Substitutions in an antibody Fv against an Okeania DUF2949 protein

The target is a DUF2949 domain-containing protein from Okeania: MEGDRKTTLFLNFLQEELAISAAAISVARKHSEASCGPLPMILWKFGMISLQQLQQIFDWHESYDSNTLCYDRPI

The starting Fv, with VH and VL each numbered sequentially, is: VH: QVQLVQSGAEVKKPGASVKVSCKAFGYTFTGHFMHWVRQAPGQGLEWVGWIYPIFGFTNYAQKFQGRVTMTRDTSISTAYMELSRLRSDDTAVYYCARGDNETNALDIWGQGTMVTVSS VL: DIQMTQSPSSVSASVGDRVTIACRASESIGSMLNWYQQRPGKAPQLLIYAASNLASGVPSRFSGSGSGTDFTLTINSLQPEDFATYYCQQSKGDRFTFGGGTKLEIK

Computed backbone of the complex, before any changes:
Amino acid sequence: MEGDRKTTLFLNFLQEELAISAAAISVARKHSEASCGPLPMILWKFGMISLQQLQQIFDWHESYDSNTLCYDRPI
Amino acid sequence: QVQLVQSGAEVKKPGASVKVSCKAFGYTFTGHFMHWVRQAPGQGLEWVGWIYPIFGFTNYAQKFQGRVTMTRDTSISTAYMELSRLRSDDTAVYYCARGDNETNALDIWGQGTMVTVSS
Amino acid sequence: DIQMTQSPSSVSASVGDRVTIACRASESIGSMLNWYQQRPGKAPQLLIYAASNLASGVPSRFSGSGSGTDFTLTINSLQPEDFATYYCQQSKGDRFTFGGGTKLEIK
Repeated sequence: MEGDRKTTLFLNFLQEELAISAAAISVARKHSEASCGPLPMILWKFGMISLQQLQQIFDWHESYDSNTLCYDRPI
Repeated sequence: QVQLVQSGAEVKKPGASVKVSCKAFGYTFTGHFMHWVRQAPGQGLEWVGWIYPIFGFTNYAQKFQGRVTMTRDTSISTAYMELSRLRSDDTAVYYCARGDNETNALDIWGQGTMVTVSS
Repeated sequence: DIQMTQSPSSVSASVGDRVTIACRASESIGSMLNWYQQRPGKAPQLLIYAASNLASGVPSRFSGSGSGTDFTLTINSLQPEDFATYYCQQSKGDRFTFGGGTKLEIK
């Protein structure tokens, strides 16, 4: 549940704040079947986001983790 | 100069298939989305689908599922759209358009290919 | 699929007028809305991307605004070359969709 919520919020951030299309996300996810960890790097590698947008993604993860301090272990 | 050059006009009978080509110049063909958009005479724009050429991944508008196939030949920087089981309401100008990687906007358009379906 | 509704379907205006064209999405699309201009007999051309950014070479009399579901294209001080059809298009969904178009005619 919490993992599904973080994923939903993250995808919303990519689309709403960074204007990354579902098409770009779909290509990146299809390319990276093995892990949810490399999606930002795949997006950057194929020129779907800028380096500045990649930094914004890292900042988002950092902010999310800080706002869920009691979320320091898997549920 | 960045441009997209499409194949010439086609006249087809109902039930046939048509394959339109779109050759890219002046940019890295494999690194951008290629979209297809059609426009029936006097009507608005209708998105048909996209292909991402490096992997050949596609996505089609619901109404074209099962009738459209998008392919490419990366060695000649050319995208293709094939529409099967043609009917008279498929009469339209078919455009290819490049999808910009950063903006996801259709920033370069081909000249259009008129496909006429009549008896 | 995300439905795009444009209004009005047509508008008559004079050179020098200010015109606004509206586009509404059936669900939030953030800022992932593009505007295109199509002159008679020509392919469409990108006008505005990501709701408010002018494409290269587009005159500053064009502007876009909005986010979420409601978007506006504004043309200040219409010129003769601006009489064309305008389309909005969303790029958030897995499948792109266009608005129905707004034809801008000379009065």

All structures and binding effects described here come from a structure prediction model, not from laboratory measurement.

What happens with the substitution VL M32Y in CDR-L1?

Prediction: The modelled interface deteriorates sharply. VL Met32 rests against target Gln15 and Ala19, whereas the tyrosine variant cannot be placed reliably on the target. A flexible side chain may fit this spot better than a rigid ring.

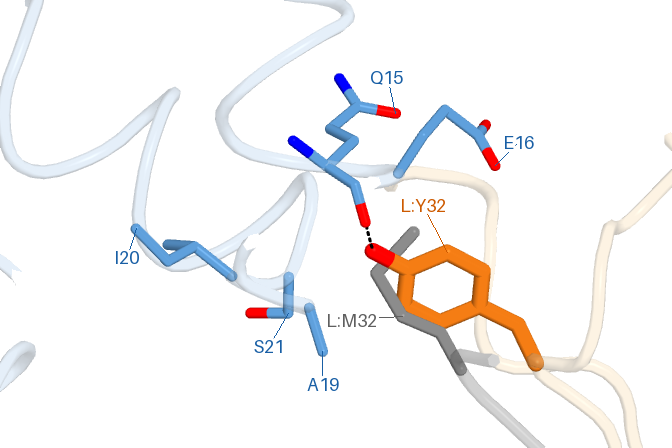
VL M32Y is shown near target Gln15, Ala19 and Ser21, with the old side chain gray, the new one orange and target residues blue. Throughout, dashed lines are the polar contacts of just the one model drawn; the text counts only contacts that most of the models share.

What does VH F57I do together with VL M32N?

Prediction: The pair is predicted to diminish binding greatly. VH Phe57 in CDR-H2 lies against target Val27 and Lys30. Isoleucine removes its ring, while asparagine makes VL position 32 shorter and polar. No dependable binding arrangement emerges, and either change could be responsible.

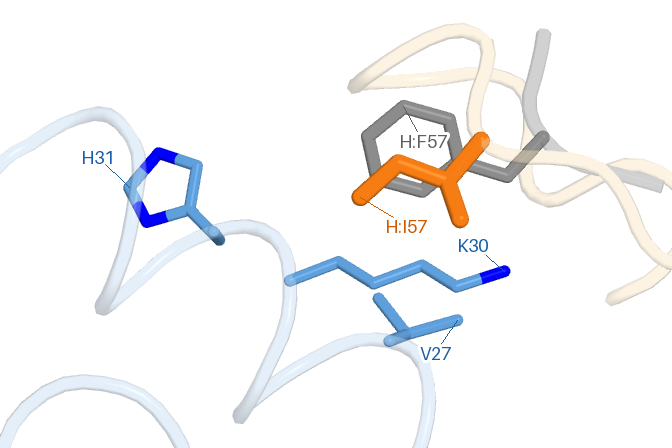
VH F57I is shown with target Val27, Lys30 and His31.

How does a variant with VL I29V, K92L and F96Y fare?

Prediction: It is predicted to be strongly deleterious. In CDR-L3, VL Lys92 forms a salt bridge with target Glu16 and contacts target Gln15, and VL Phe96 meets target Ala23. VL Ile29 only grazes the target. Leucine cannot supply the charge pairing, which may matter, but the variant's placement is too uncertain to reveal its contacts.

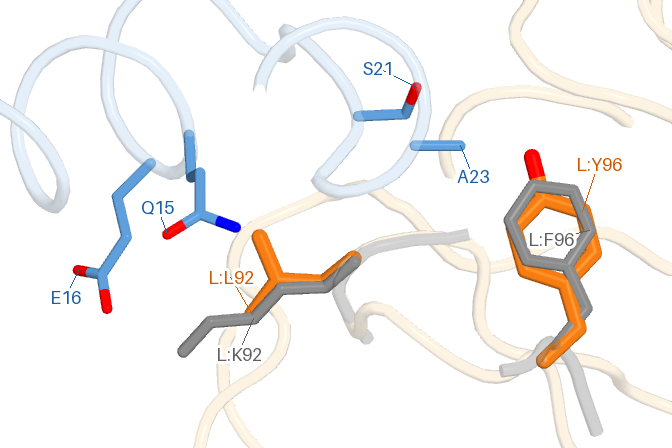
VL K92L and F96Y appear with target Gln15, Glu16, Ser21 and Ala23.

What follows from combining VH N101L with VL G30N and M32L?

Prediction: Predicted affinity decreases steeply. VH Asn101 in CDR-H3 hydrogen-bonds to the backbone of target Phe46, which a leucine side chain cannot do. The VL substitutions alter Gly30, whose backbone bonds to target Glu16, and nearby Met32. Without a trustworthy model of the complex, the cause stays open. The starting design remains the best so far.

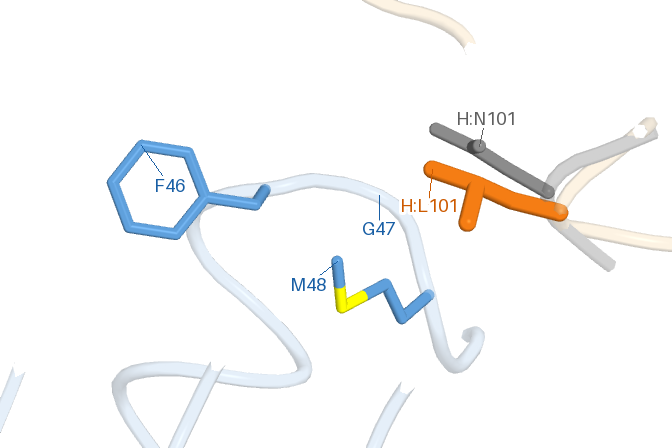
VH N101L is overlaid on the earlier design's pose beside target Phe46, Gly47 and Met48.

What is the effect of VH E102Q with VL G30H?

Prediction: The modelled interface improves greatly. VH Glu102 only brushes target Gly47 and Met48, while the neutral glutamine settles against Met48. VL His30 hydrogen-bonds to target Glu16 and the Gln15 backbone, and lies against target Glu16 and Ala19. VH Asn104 loses its bond to target Ser21. Removing a charge beside a hydrophobic residue and filling the space beside a glycine could both help. Both substitutions are carried forward.

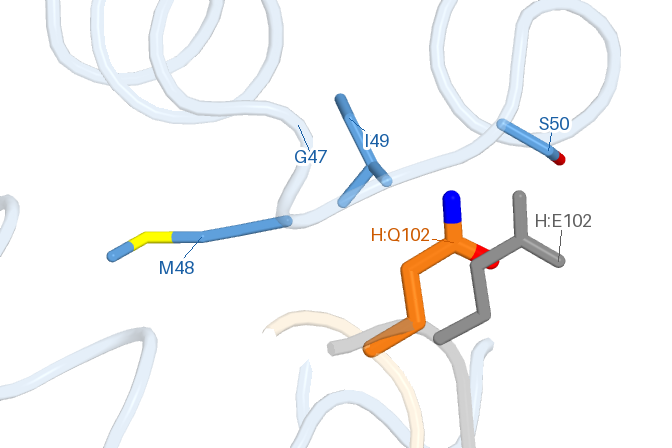
VH E102Q is shown with target Gly47, Met48, Ile49 and Ser50.

What if VH Y52H is paired with the reversal VL H30G?

Prediction: This is predicted to diminish binding severely. VH Tyr52 touches target Val27 and Met48, but the smaller, more polar histidine reaches only Val27. VL Gly30 gives up the histidine's hydrogen bonds and hardly meets target Glu16. Both losses plausibly contribute, despite new bonds from VH Gln102 to target Ser21 and Gln53.

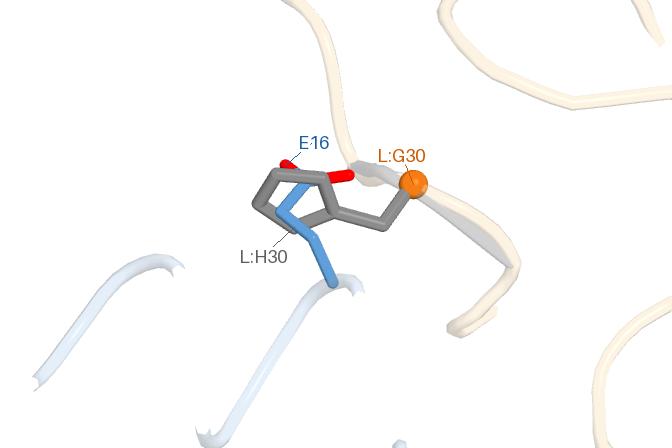
VL H30G is shown beside target Glu16, with the old binder overlaid on the new pose.

How do VH F55W and F57P behave alongside VL F96R?

Prediction: Predicted affinity decreases. VH Trp55 keeps the contacts with target Val27, His31 and Phe46 and adds a hydrogen bond to His31. However, VH Pro57 retains only target Val27, losing Lys30 and His31, and VL Arg96 no longer covers target Ala23. The lost aromatic packing may outweigh the added bond.

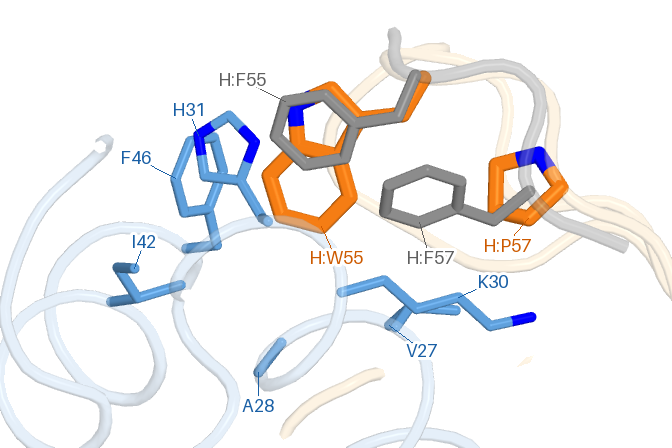
VH F55W and F57P appear with target residues including Val27, Lys30, His31 and Phe46.

What does VH F57Y do on its own?

Prediction: It is predicted to boost binding. The ring still lies across target Val27, Lys30 and His31, and the tyrosine also hydrogen-bonds to the Lys30 backbone. The likely advantage is a polar contact added at no cost in packing against this helix. VH Tyr57 joins the best design so far.

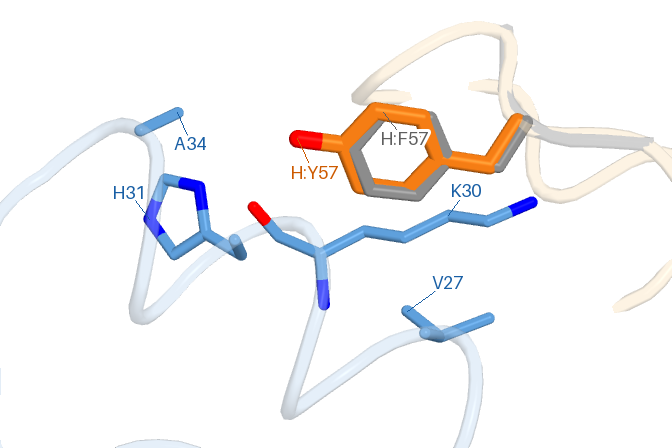
VH F57Y is shown with target Val27, Lys30, His31 and Ala34.

What comes of VH N101S with VL S91K and G93A?

Prediction: The modelled interface deteriorates markedly. VH Ser101 loses the asparagine's bond to the target Phe46 backbone and most of its contact with Met48, perhaps because it is too short. VL Lys91 gains a bond to the target Ala19 backbone, but VL His30 loses its bond to target Glu16 and its packing against Ala19. VL position 93 stays marginal to target Ala22. The damage could arise in either chain.

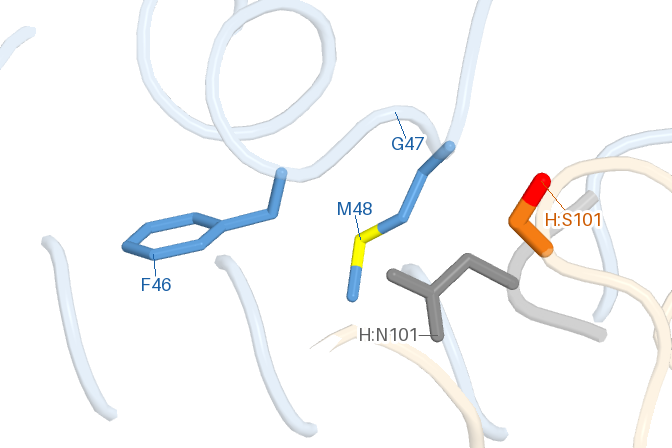
VH N101S is shown with target Phe46, Gly47 and Met48.

How does the design respond to VH F55L and Y57F plus VL H30S?

Prediction: There is a large decrease in predicted affinity. VH Leu55 no longer reaches target Val27, and VH Phe57 loses target His31 and the bond to the Lys30 backbone. VL Ser30 touches target Glu16 without bonding to it, and the VL Lys92 salt bridge also disappears. Leaving that acidic residue without these partners may account for part of the drop.

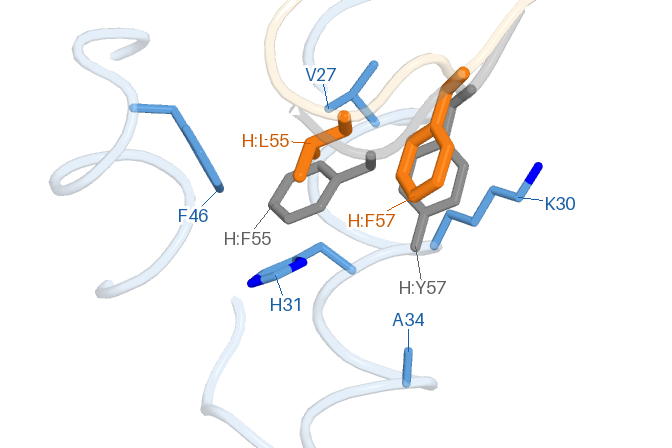
VH Y57F and F55L appear with target Val27, Lys30, His31 and Phe46.

What results from VH Y52F with VL K92L?

Prediction: The combination is predicted to be highly deleterious. VH Phe52 preserves the contacts with target Val27 and Met48. VL Leu92 touches target Gln15 but forfeits the Glu16 salt bridge and a backbone bond with target Ala22, while VL His30 also stops bonding to Glu16. The contacts point toward the lost lysine, although this variant does not isolate it.

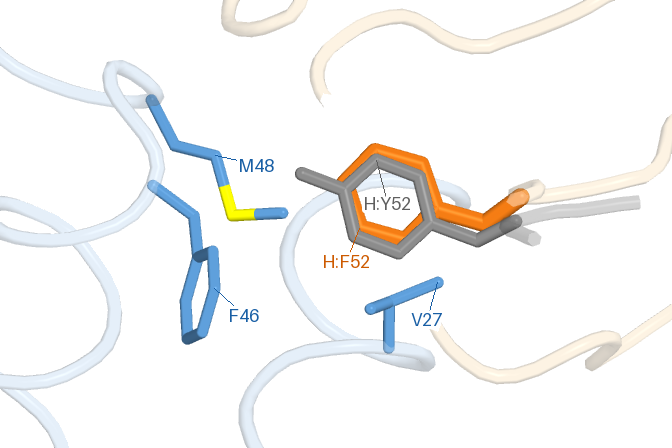
VH Y52F is shown with target Val27, Phe46 and Met48.

What results from VH Y52F with VH G31L and N104G?

Prediction: Predicted affinity increases. In CDR-H1, VH Leu31 reaches target Phe46, where glycine made no lasting contact. VH Phe52 also meets Phe46 while keeping target Val27 and Met48. VH Gly104 gives up only faint contacts with target Ser21 and Ala23. Fuller hydrophobic cover of Phe46 is a reasonable explanation, though the credit belongs to the group. All three substitutions are carried forward.

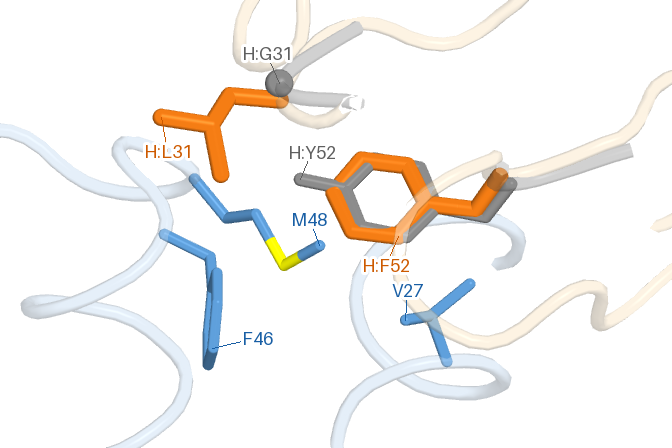
VH Y52F and G31L appear with target Val27, Phe46 and Met48.

What happens when VH F55L and Q102N accompany VL M32H?

Prediction: The modelled interface deteriorates. VH Asn102 trades packing against target Met48 and Ile49 for hydrogen bonds with target Ser21, Gln53 and the Met48 backbone. VL His32 bonds to the target Gln15 backbone, and VH Leu55 loses target Val27. Elsewhere, VL Lys92 loses its salt bridge and VH Leu31 leaves target Phe46. Extra hydrogen bonds apparently do not make up for what is displaced.

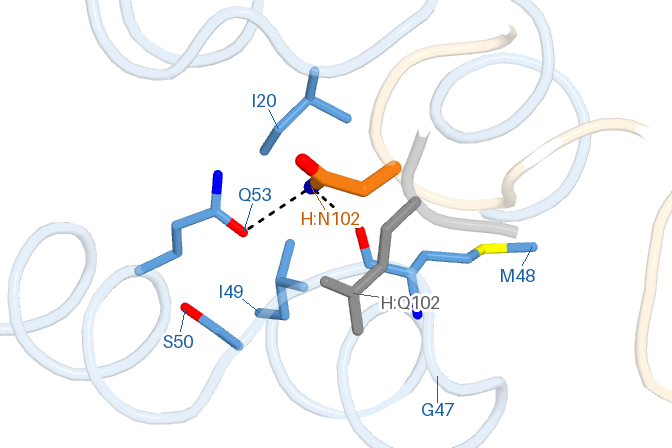
VH Q102N is shown with target residues including Ile20, Met48, Ile49 and Gln53.

What is the effect of VL D94P in CDR-L3?

Prediction: It is predicted to be neutral. VL Asp94 skims target Ala22, and proline sits more firmly against it. This small nonpolar contact seems to add little, and the best design so far keeps aspartate.

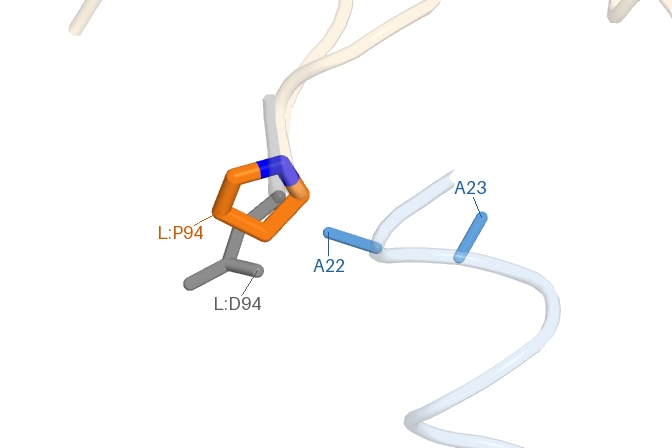
VL D94P is shown with target Ala22 and Ala23.

How does VL I29V fare with VL K92Y?

Prediction: The pair is predicted to diminish binding. Neither residue at VL position 29 makes lasting contact with the target. VL Tyr92 lies against target Gln15 and Ala19 and hydrogen-bonds to Glu16 and the Gln15 backbone, but the salt bridge is gone. A neutral bond may be a poor replacement for the charge pair, though valine could also affect the loop's shape.

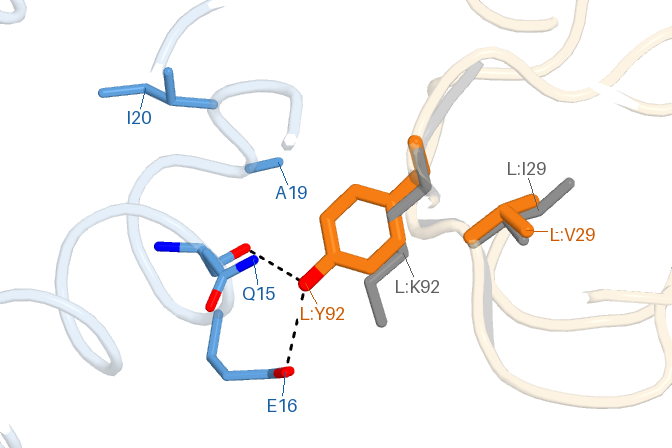
VL K92Y and I29V appear with target Gln15, Glu16, Ala19 and Ile20.

What do VH Y57F and Q102K do with VL K92R?

Prediction: Predicted affinity decreases. VH Phe57 keeps the same neighbours as the tyrosine, whose hydrogen bond is already absent from the best design so far. VH Lys102 extends its packing to target Gly47 and Ser50. VL Arg92 retains the salt bridge to target Glu16, exchanging the backbone bond with target Ala22 for a bond to the Gln15 backbone. These contacts do not clearly explain the decline.

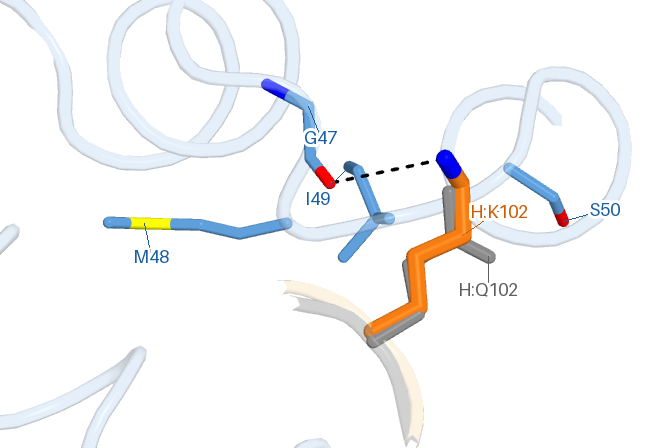
VH Q102K is shown with target Gly47, Met48, Ile49 and Ser50.

What does VH Y57Q do by itself?

Prediction: It is predicted to be deleterious. Glutamine hydrogen-bonds to the side chain and backbone of target Ser26 and still touches Val27 and Lys30, but loses target His31. A broad aromatic ring appears to suit this helix face better than a flexible amide.

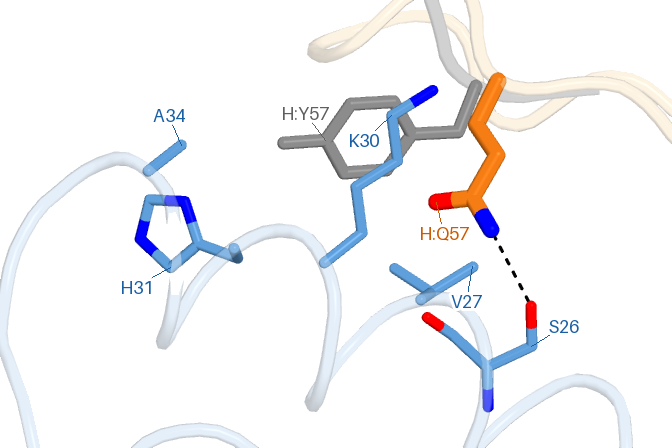
VH Y57Q is shown with target Ser26, Val27, Lys30 and His31.

How does VH F55L fare alone?

Prediction: Predicted affinity is essentially unchanged. Leucine keeps target His31 and Phe46 but loses Val27. Other contacts shift, with VH Leu31 leaving target Phe46 and VH Gln102 moving from target Met48 and Ile49 to Ile20 and Ser21. This suggests that the earlier variants containing F55L suffer from their other substitutions or from the combination. VH Phe55 is retained.

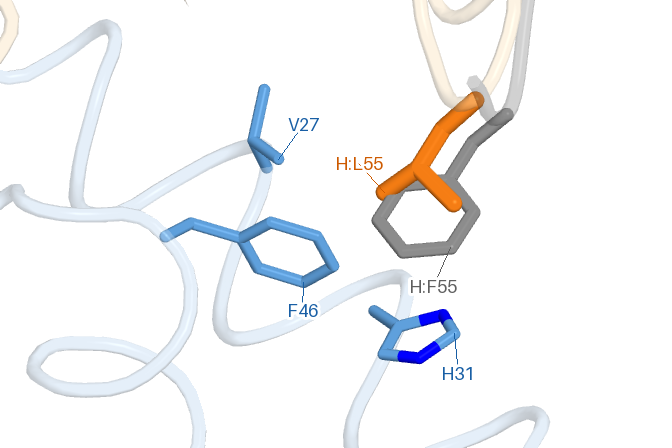
VH F55L is shown with target Val27, His31 and Phe46.

The best design overall carries VH G31L, Y52F, F57Y, E102Q and N104G with VL G30H. Its interface is confidently modelled, and its predicted binding is far better than that of the starting design. Its sequence is: VH: QVQLVQSGAEVKKPGASVKVSCKAFGYTFTLHFMHWVRQAPGQGLEWVGWIFPIFGYTNYAQKFQGRVTMTRDTSISTAYMELSRLRSDDTAVYYCARGDNQTGALDIWGQGTMVTVSS VL: DIQMTQSPSSVSASVGDRVTIACRASESIHSMLNWYQQRPGKAPQLLIYAASNLASGVPSRFSGSGSGTDFTLTINSLQPEDFATYYCQQSKGDRFTFGGGTKLEIK

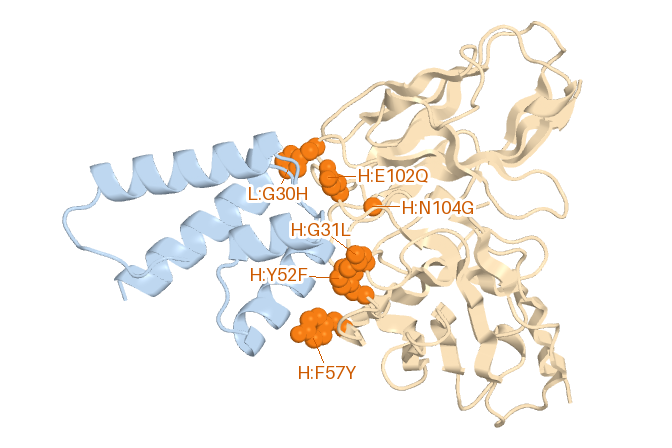
The whole final complex is shown with the target pale blue, the binder pale orange and side chains that differ from the start as orange spheres.

The predictions favor a hydrophobic, largely aromatic VH surface over target Ala23, Val27, Phe46 and Met48, supplied by VH Leu31, Phe33, Trp50, Phe52, Ile54 and Phe55. VH position 55 tolerates leucine, while VH position 57 does best with tyrosine across target Val27, Lys30 and His31. In CDR-H3 they favor neutral amides, with VH Asn101 bonding to the target Phe46 backbone and VH Gln102 resting against target Met48 and Ile49.

On VL, the predictions favor His30 and Lys92 as hydrogen-bonding and charged partners for target Glu16, with flexible Met32 beside target Ala19 and Ser21. They argue against tyrosine at VL position 32 and glutamine at VH position 57. Less directly, since the evidence comes from combined substitutions, they discourage replacing VH Asn101, stripping target Glu16 of its partners, or giving up packing simply to gain hydrogen bonds.